Q: The target is an SMI1/KNR4 family protein from Rothia, with this sequence: MTKLFDVSAEEAIYIDNSESILLKLSNEFSEVNIYFPKDNIQDFKDFITEKTQYIKLGFILGYSVIWKRKNSDIYLLIGDDESTWDVCFIMNKSTMLDILNEIEGLL

The starting binder is an antibody Fv: VH: QVQLVQSGAEVKKPGSSVKVSCKASGGDFGLSFISWVRQAPGQGLEYLGYIFPALEEARYNQKFKGRVTITADKSTSTAYMELSSLRSEDTAVYYCARQLLSFDPAERLYYWGQGTMVTVSS VL: DVVMTQSPLSLPVTLGQPASISCRSSQSLLTSMGENRLYWFQQRPGQSPRRLIYKASNRDSGVPDRFSGSGSGTDFTLKISRVEAEDVGVYYCMQHIQGIYTFGQGTKLEIK

Modelled complex:
Amino acid sequence: MTKLFDVSAEEAIYIDNSESILLKLSNEFSEVNIYFPKDNIQDFKDFITEKTQYIKLGFILGYSVIWKRKNSDIYLLIGDDESTWDVCFIMNKSTMLDILNEIEGLL
Amino acid sequence: QVQLVQSGAEVKKPGSSVKVSCKASGGDFGLSFISWVRQAPGQGLEYLGYIFPALEEARYNQKFKGRVTITADKSTSTAYMELSSLRSEDTAVYYCARQLLSFDPAERLYYWGQGTMVTVSS
Amino acid sequence: DVVMTQSPLSLPVTLGQPASISCRSSQSLLTSMGENRLYWFQQRPGQSPRRLIYKASNRDSGVPDRFSGSGSGTDFTLKISRVEAEDVGVYYCMQHIQGIYTFGQGTKLEIK
């Protein structure tokens, strides 16, 4: 599988003082930093197992991040909802596996 | 209770392939890292790779590039490791190991199968 | 690739005496959040391995408190404060940095 992003994760405190994971996705052209809340685990599990195809999870500069499954890809949509978004990043399953490895390593 | 039960011992000729199964019970099979590790007689542990079944994504030790394939069947909660182009130095006990994905430390446990002896001889 | 080096490879110990096993990695295992991705496994004769220590110093459930892990970065130690007969076996360190996991060579603990 083509490596679309380098992935790292670290524990962080969001601006509202909540405990979070700072998830960093980067490549040659871009870097995205997402604050991923620690207490939304069940929604994430449901998304990973395809029980849901869409979740709101994490923040970039106060905007919610929407995770949307489309076929074998995972879309990160930044905006109000999956239909009215301003920025989109596309991940594959290989990037998702890297994210899971980084998050599991912290917990 | 999480358990891993592996398929039985195999005797193979050089140049052939072997496919070892690992049936998991307990927990959500899809939300697991299922690893394969081998141990040659009198030797240490050697990591082959792993799969995350919900994503159907596997990663491999580059030492085995192109010879090892790790798959999973979510409908039977079974992972498989296939090693091709067998050599005598592939004679080993092959273990599967499972770690459940959990963000609760109390639920992050490691479980091992009983091992499968694979003997490669002419 | 991360290389894991254990010493000693053979460790004869008198019952009731302490034991110490060293593990050294070719790269730092310390994350930016201060956690070490280093693990210790025990393999008793004829058994599958079991995990003893995760993240360098945390004992798994059911592991006696005579086992302790320490170290950071590239140098790690597993200690057994008072060796018991049931502690006979081979001990492995393992790293978990992005990519494939790697084991040390193993340390065979024997009773003199």
């Amino acid at each position: 599988m083509t490596k679309l992003f380098d992935v790292s994760a670290e524990e962080a405190i969001y601006i509202d003082n909540s405990e979070s994971i700072l998830l960093k996705l980067s490549n040659e052209f871009s870097e995205v930093n997402i604050y991923f809340p620690k207490d939304n685990i069940q929604d994430f599990k449901d998304f990973i197992t395809e029980k849901t195809q869409y979740i709101k999870l994490g923040f970039i500069l106060g905007y919610s991040v929407i995770w949307k499954r489309k076929n074998s890809d995972i879309y990160l949509l930044i905006g109000d909802d999956e239909s009215t978004w301003d920025v989109c990043f596309i991940m594959n399953k290989s990037t998702m596996l890297d994210i899971l490895n980084e998050i599991e390593g912290l917990l | 209770q999480v358990q891993l039960v592996q398929s039985g011992a195999e005797v193979k000729k050089p140049g052939s392939s072997v496919k070892v199964s690992c049936k998991a019970s307990g927990g959500d099979f899809g939300l697991s890292f299922i690893s394969w590790v081998r141990q040659a007689p009198g030797q240490g542990l050697e990591y082959l790779g792993y799969i995350f079944p919900a994503l159907e994504e596997a990663r491999y030790n580059q030492k085995f590039k192109g010879r090892v394939t790790i798959t999973a069947d979510k409908s039977t909660s079974t992972a498989y490791m296939e090693l091709s182009s067998l050599r005598s130095e592939d004679t080993a006990v092959y273990y599967c190991a499972r770690q459940l994905l959990s963000f609760d430390p109390a639920e992050r446990l490691y479980y091992w199968g009983q091992g499968t002896m694979v003997t490669v001889s002419s | 690739d991360v290389v894991m080096t254990q010493s000693p490879l053979s460790l004869p110990v008198t019952l009731g005496q302490p034991a110490s096993i060293s593990c050294r990695s070719s790269q730092s295992l310390l994350t930016s959040m201060g956690e070490n991705r280093l693990y210790w496994f025990q393999q008793r004769p004829g058994q599958s391995p079991r995990r003893l220590i995760y993240k360098a110093s945390n004992r798994d459930s059911g592991v006696p408190d005579r086992f302790s892990g320490s170290g950071s970065g590239t140098d790690f130690t597993l200690k057994i404060s008072r060796v018991e007969a049931e502690d006979v076996g081979v001990y492995y360190c393992m790293q978990h940095i992005q990519g494939i996991y790697t084991f040390g060579q193993g340390t065979k603990l024997e009773i003199k």

Where do they meet?

A: Mainly along the target's helical stretch from K93 to L106, with target I48 and T49 alongside. The heavy-chain CDRs cover these hydrophobic and polar residues, while light-chain loops reach target E10, E102 and the C-terminus. All structures and binding effects here are computed, not measured. Numbering runs sequentially along each chain rather than following an antibody scheme. Each step is compared with the template, meaning the best design so far.

Q: What does heavy-chain Y50->L do in CDR-H2?

A: The predicted effect is neutral, and the template stays. Tyrosine rests against target L97 and hydrogen-bonds to target N101. Leucine keeps only the hydrophobic contact, which suggests that the hydrogen bond adds little.

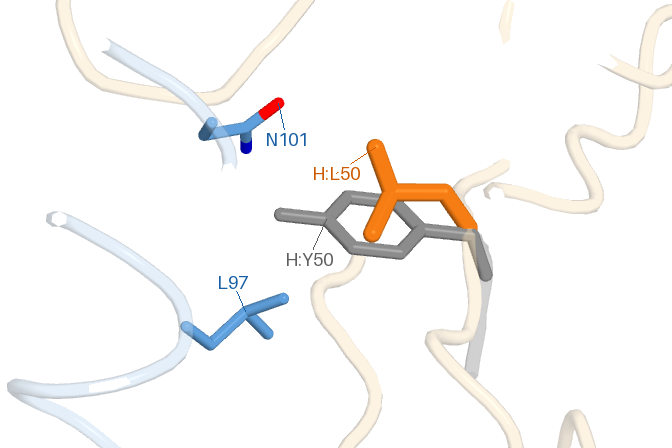
Heavy-chain Y50->L is shown beside target L97 and N101, with the old side chain gray, the new one orange and target residues blue. Throughout, dashed lines are the polar contacts of just the one model drawn; the text goes by what most predictions agree on, which may be fewer bonds.

Q: And heavy-chain E57->R, in the same loop?

A: This has a strongly negative predicted effect, so glutamate stays. It lies against target K93, whereas the arginine variant cannot be placed reliably. Repulsion between arginine and that lysine is a plausible cause.

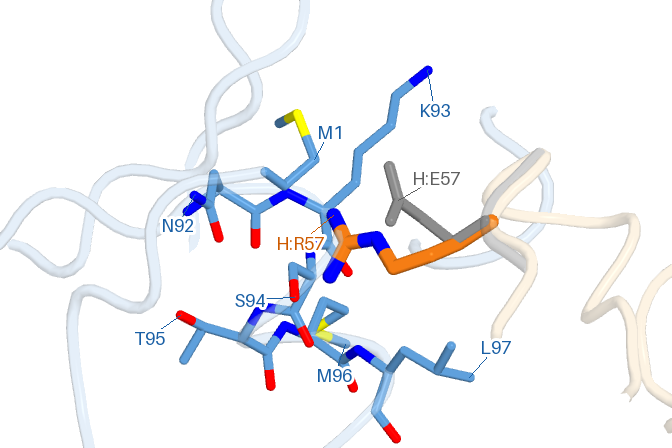
Heavy-chain E57->R is laid onto the template's pose near target K93, S94 and L97.

Q: How does heavy-chain A54->V fare?

A: Its predicted effect is negative, and it is set aside. This CDR-H2 alanine fits against target I48 and T49. Valine gives no dependable pose, but its branched side chain may need more room than the helix surface allows.

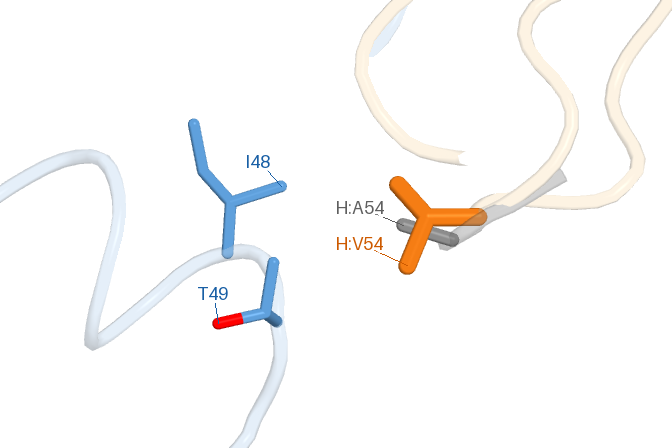
Heavy-chain A54->V appears with target I48 and T49.

Q: What about its neighbour, heavy-chain L55->Q?

A: The prediction is strongly negative, and leucine is retained. It nestles among target M96, L97 and L100, all hydrophobic. The variant's geometry is uncertain, though burying a polar amide there would probably cost hydrogen bonds to water without replacing them.

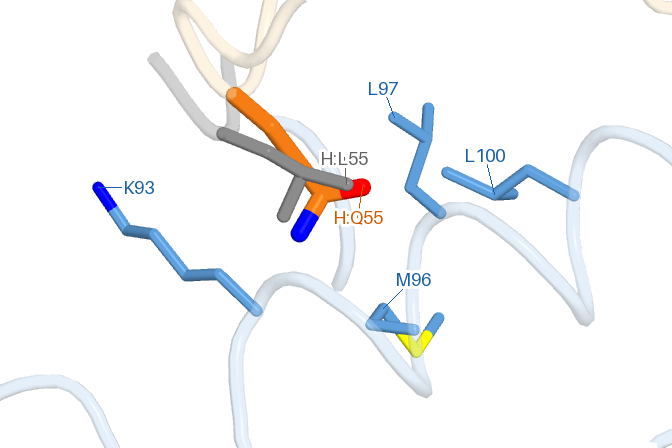
Heavy-chain L55->Q is drawn with target K93, M96, L97 and L100.

Q: In CDR-H3, what comes of heavy-chain Q99->K?

A: The predicted effect is positive, and this variant becomes the template. Glutamine hydrogen-bonds to target E104, while lysine lies along that glutamate and forms a salt bridge with it. The charge pairing apparently outweighs the loss of a hydrogen bond from heavy-chain R108 to the backbone of target L107.

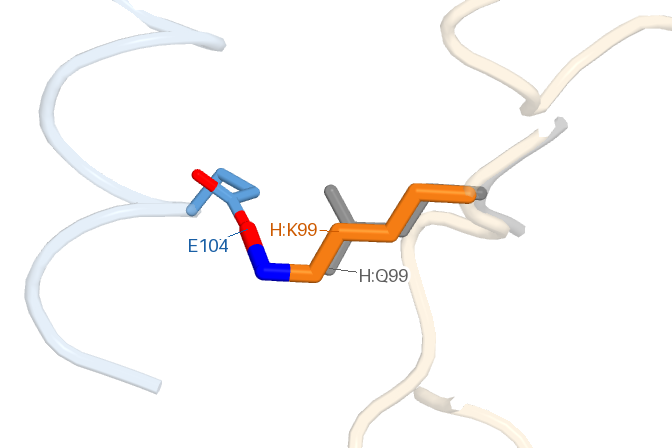
Heavy-chain Q99->K is shown next to target E104.

Q: What happens with light-chain G99->S, in CDR-L3?

A: It comes out neutral in the prediction and is not carried forward. Glycine and serine both merely graze target N101. Elsewhere, light-chain K55 gains contact with target L107, and heavy-chain Y50 loses its hydrogen bond to target N101, with no evident net consequence.

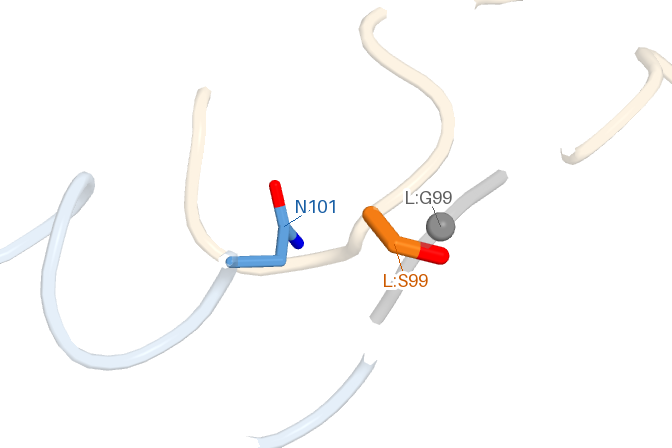
Light-chain G99->S appears beside target N101.

Q: How about heavy-chain F33->L, in CDR-H1?

A: The predicted effect is again neutral, leaving the template as it is. The ring spans target L100, N101 and E104, while leucine reaches only E104. Several nearby contacts also disappear, but heavy-chain K99 gains hydrogen bonds to the target backbone at E104 and L107, which may compensate.

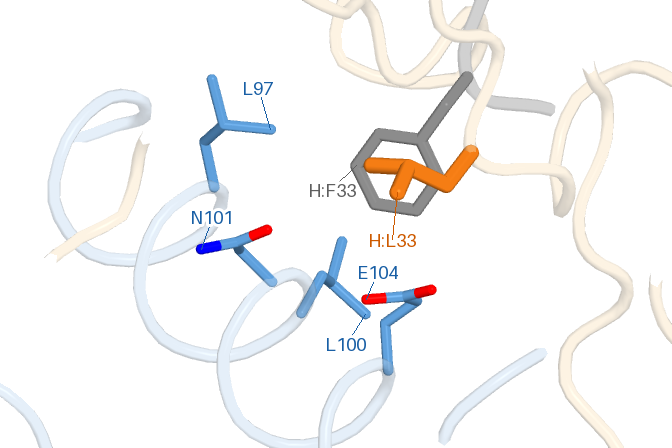
Heavy-chain F33->L is drawn with target L97, L100, N101 and E104.

Q: Back in CDR-H2, what does heavy-chain F52->H do?

A: A strongly negative effect is predicted, so phenylalanine remains. It sits against target I48, L97 and L100. Histidine yields no trustworthy pose, and its smaller, more polar ring is presumably a poor match for this hydrophobic patch.

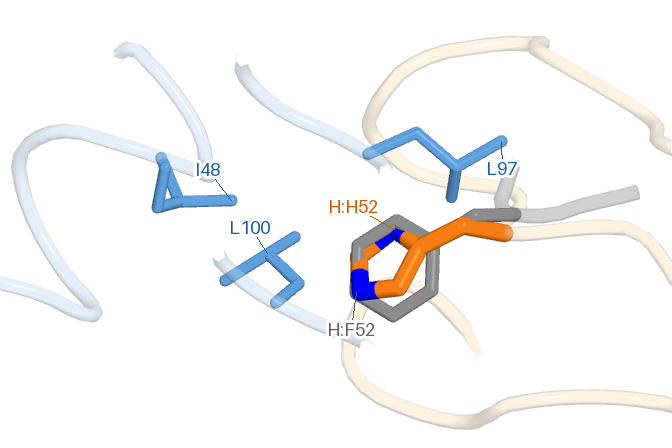
Heavy-chain F52->H is shown among target I48, L97 and L100.

Q: And the substitution heavy-chain L55->F?

A: Here the predicted effect is negative, and the template keeps leucine. Phenylalanine preserves the contacts with target M96, L97 and L100 and adds target I48. However, heavy-chain A54 loses touch with target T49, as does heavy-chain E57 with target K93. Despite some gains in other loops, the bulkier ring may unsettle CDR-H2. Together with the glutamine result, this suggests that both shape and hydrophobicity matter.

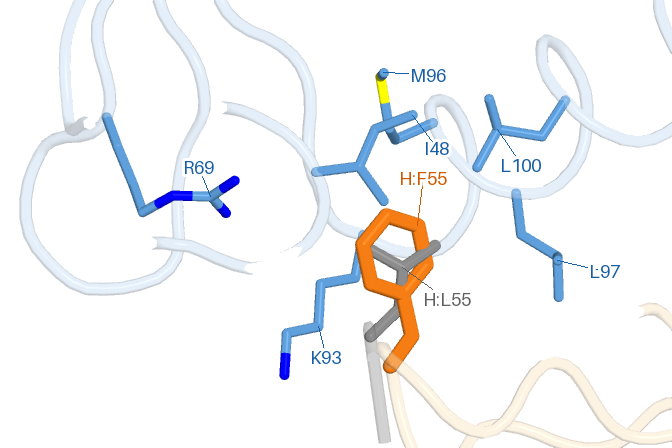
Heavy-chain L55->F appears with target I48, K93, M96, L97 and L100.

Q: What follows from light-chain H96->R, in CDR-L3?

A: The prediction is neutral, so histidine stays. It only brushes target N101 and E104, whereas arginine hydrogen-bonds to the former and forms a salt bridge with the latter. Heavy-chain A54 also loses its contact with target T49. The contacts do not clearly explain why the new bonds bring no benefit.

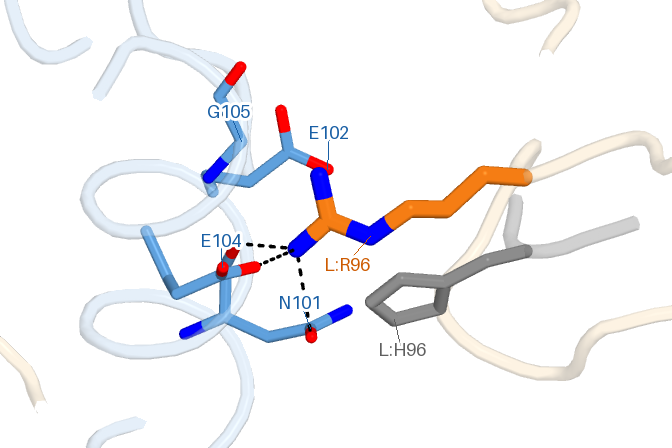
Light-chain H96->R is drawn near target N101, E102, E104 and G105.

Q: How does heavy-chain A54->F compare with the template?

A: This step has a negative predicted effect and is dropped. Alanine touches target I48 and T49, but the much larger ring touches only T49, and contacts gained elsewhere do not make up for the change. Since valine also fares worse, space here seems limited.

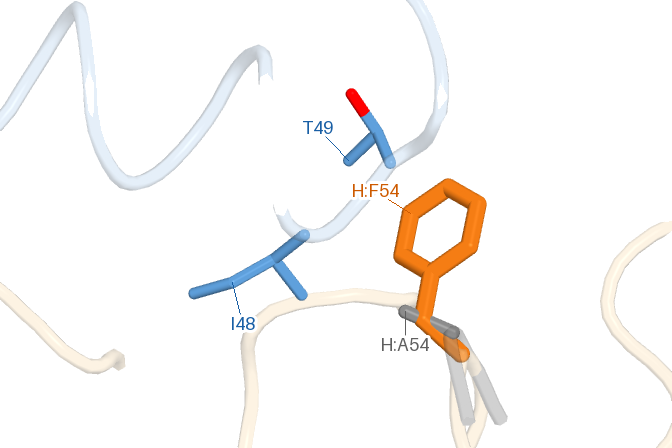
Heavy-chain A54->F is shown beside target I48 and T49.

Q: What about heavy-chain R59->G, also in CDR-H2?

A: The effect is predicted to be strongly negative, and arginine is kept. It hydrogen-bonds to the side chain and backbone of target S94, leans on target L97 and forms a salt bridge with target D98. The glycine variant has no reliable pose, and without a side chain it probably forfeits that whole anchor.

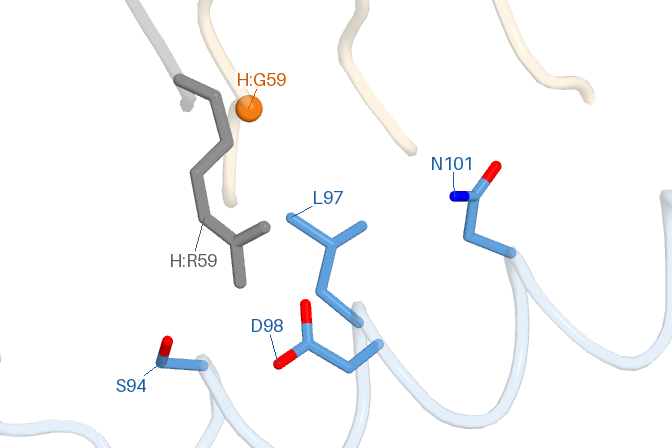
Heavy-chain R59->G appears with target S94, L97, D98 and N101.

Q: In CDR-L1, what does light-chain M33->G do?

A: A positive predicted effect makes this the new template. Methionine presses against target E10 and E11, while glycine scarcely reaches E10. Removing a hydrophobic side chain from an acidic strand may let the binder settle more comfortably. In keeping with that, heavy-chain L101 now touches target L100, and heavy-chain F103 touches target F36.

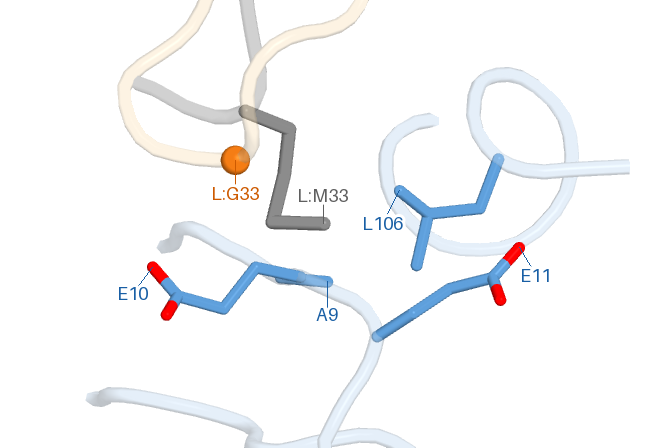
Light-chain M33->G is drawn with target A9, E10, E11 and L106.

Q: And light-chain Y101->K, in CDR-L3?

A: Its predicted effect is positive, and it joins the template. Tyrosine hardly meets target E104, whereas lysine forms a salt bridge with it, the likely source of the gain. The surroundings shift too: heavy-chain Y50, K99 and L101 gain contacts with target N101, L107 and I41, respectively, while heavy-chain F33 and F52 lose some packing.

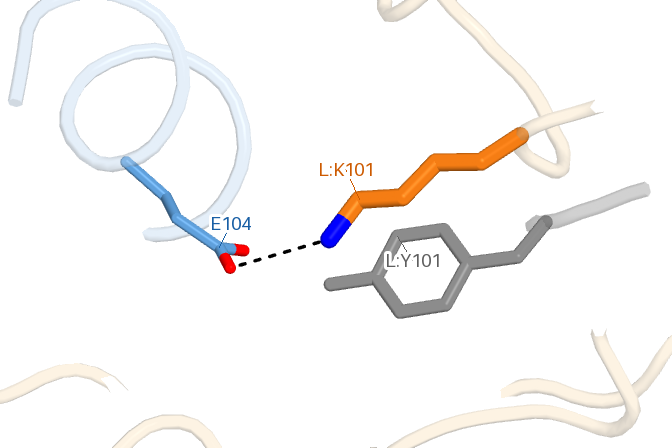
Light-chain Y101->K is shown next to target E104.

Q: Which design ranks highest overall?

A: The one combining heavy-chain Q99->K with light-chain M33->G/Y101->K. Its predicted effect relative to the start is strongly positive, and its interface is modelled with confidence. Its sequence is: VH: QVQLVQSGAEVKKPGSSVKVSCKASGGDFGLSFISWVRQAPGQGLEYLGYIFPALEEARYNQKFKGRVTITADKSTSTAYMELSSLRSEDTAVYYCARKLLSFDPAERLYYWGQGTMVTVSS VL: DVVMTQSPLSLPVTLGQPASISCRSSQSLLTSGGENRLYWFQQRPGQSPRRLIYKASNRDSGVPDRFSGSGSGTDFTLKISRVEAEDVGVYYCMQHIQGIKTFGQGTKLEIK

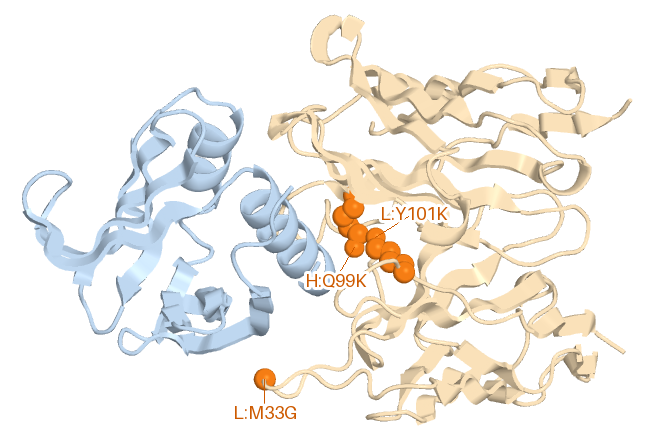
The whole complex is shown with the target pale blue, the binder pale orange and the side chains that differ from the start as orange spheres.

Q: What does this target want from a binder?

A: The predictions favor well-fitted hydrophobic side chains over target I48, M96, L97 and L100, especially heavy-chain F52 and L55, with a small residue at heavy-chain position 54. Beside that patch, they favor heavy-chain R59 against target S94 and D98, and glutamate over arginine at heavy-chain position 57.

Near target E104, they favor lysine at heavy-chain position 99 and light-chain position 101. In the best design, the light-chain lysine holds the salt bridge, while the heavy-chain one engages target L107. Placement seems to matter, since arginine at light-chain position 96 reaches target E104 without benefit. Opposite target E10 and E11, glycine is preferred to methionine at light-chain position 33.

Heavy-chain positions 33 and 50 each tolerate leucine. What the predictions advise against lies in CDR-H2: polar residues at heavy-chain positions 52 and 55, extra bulk at 54 or 55, reversing the charge at 57, and stripping away the side chain at 59.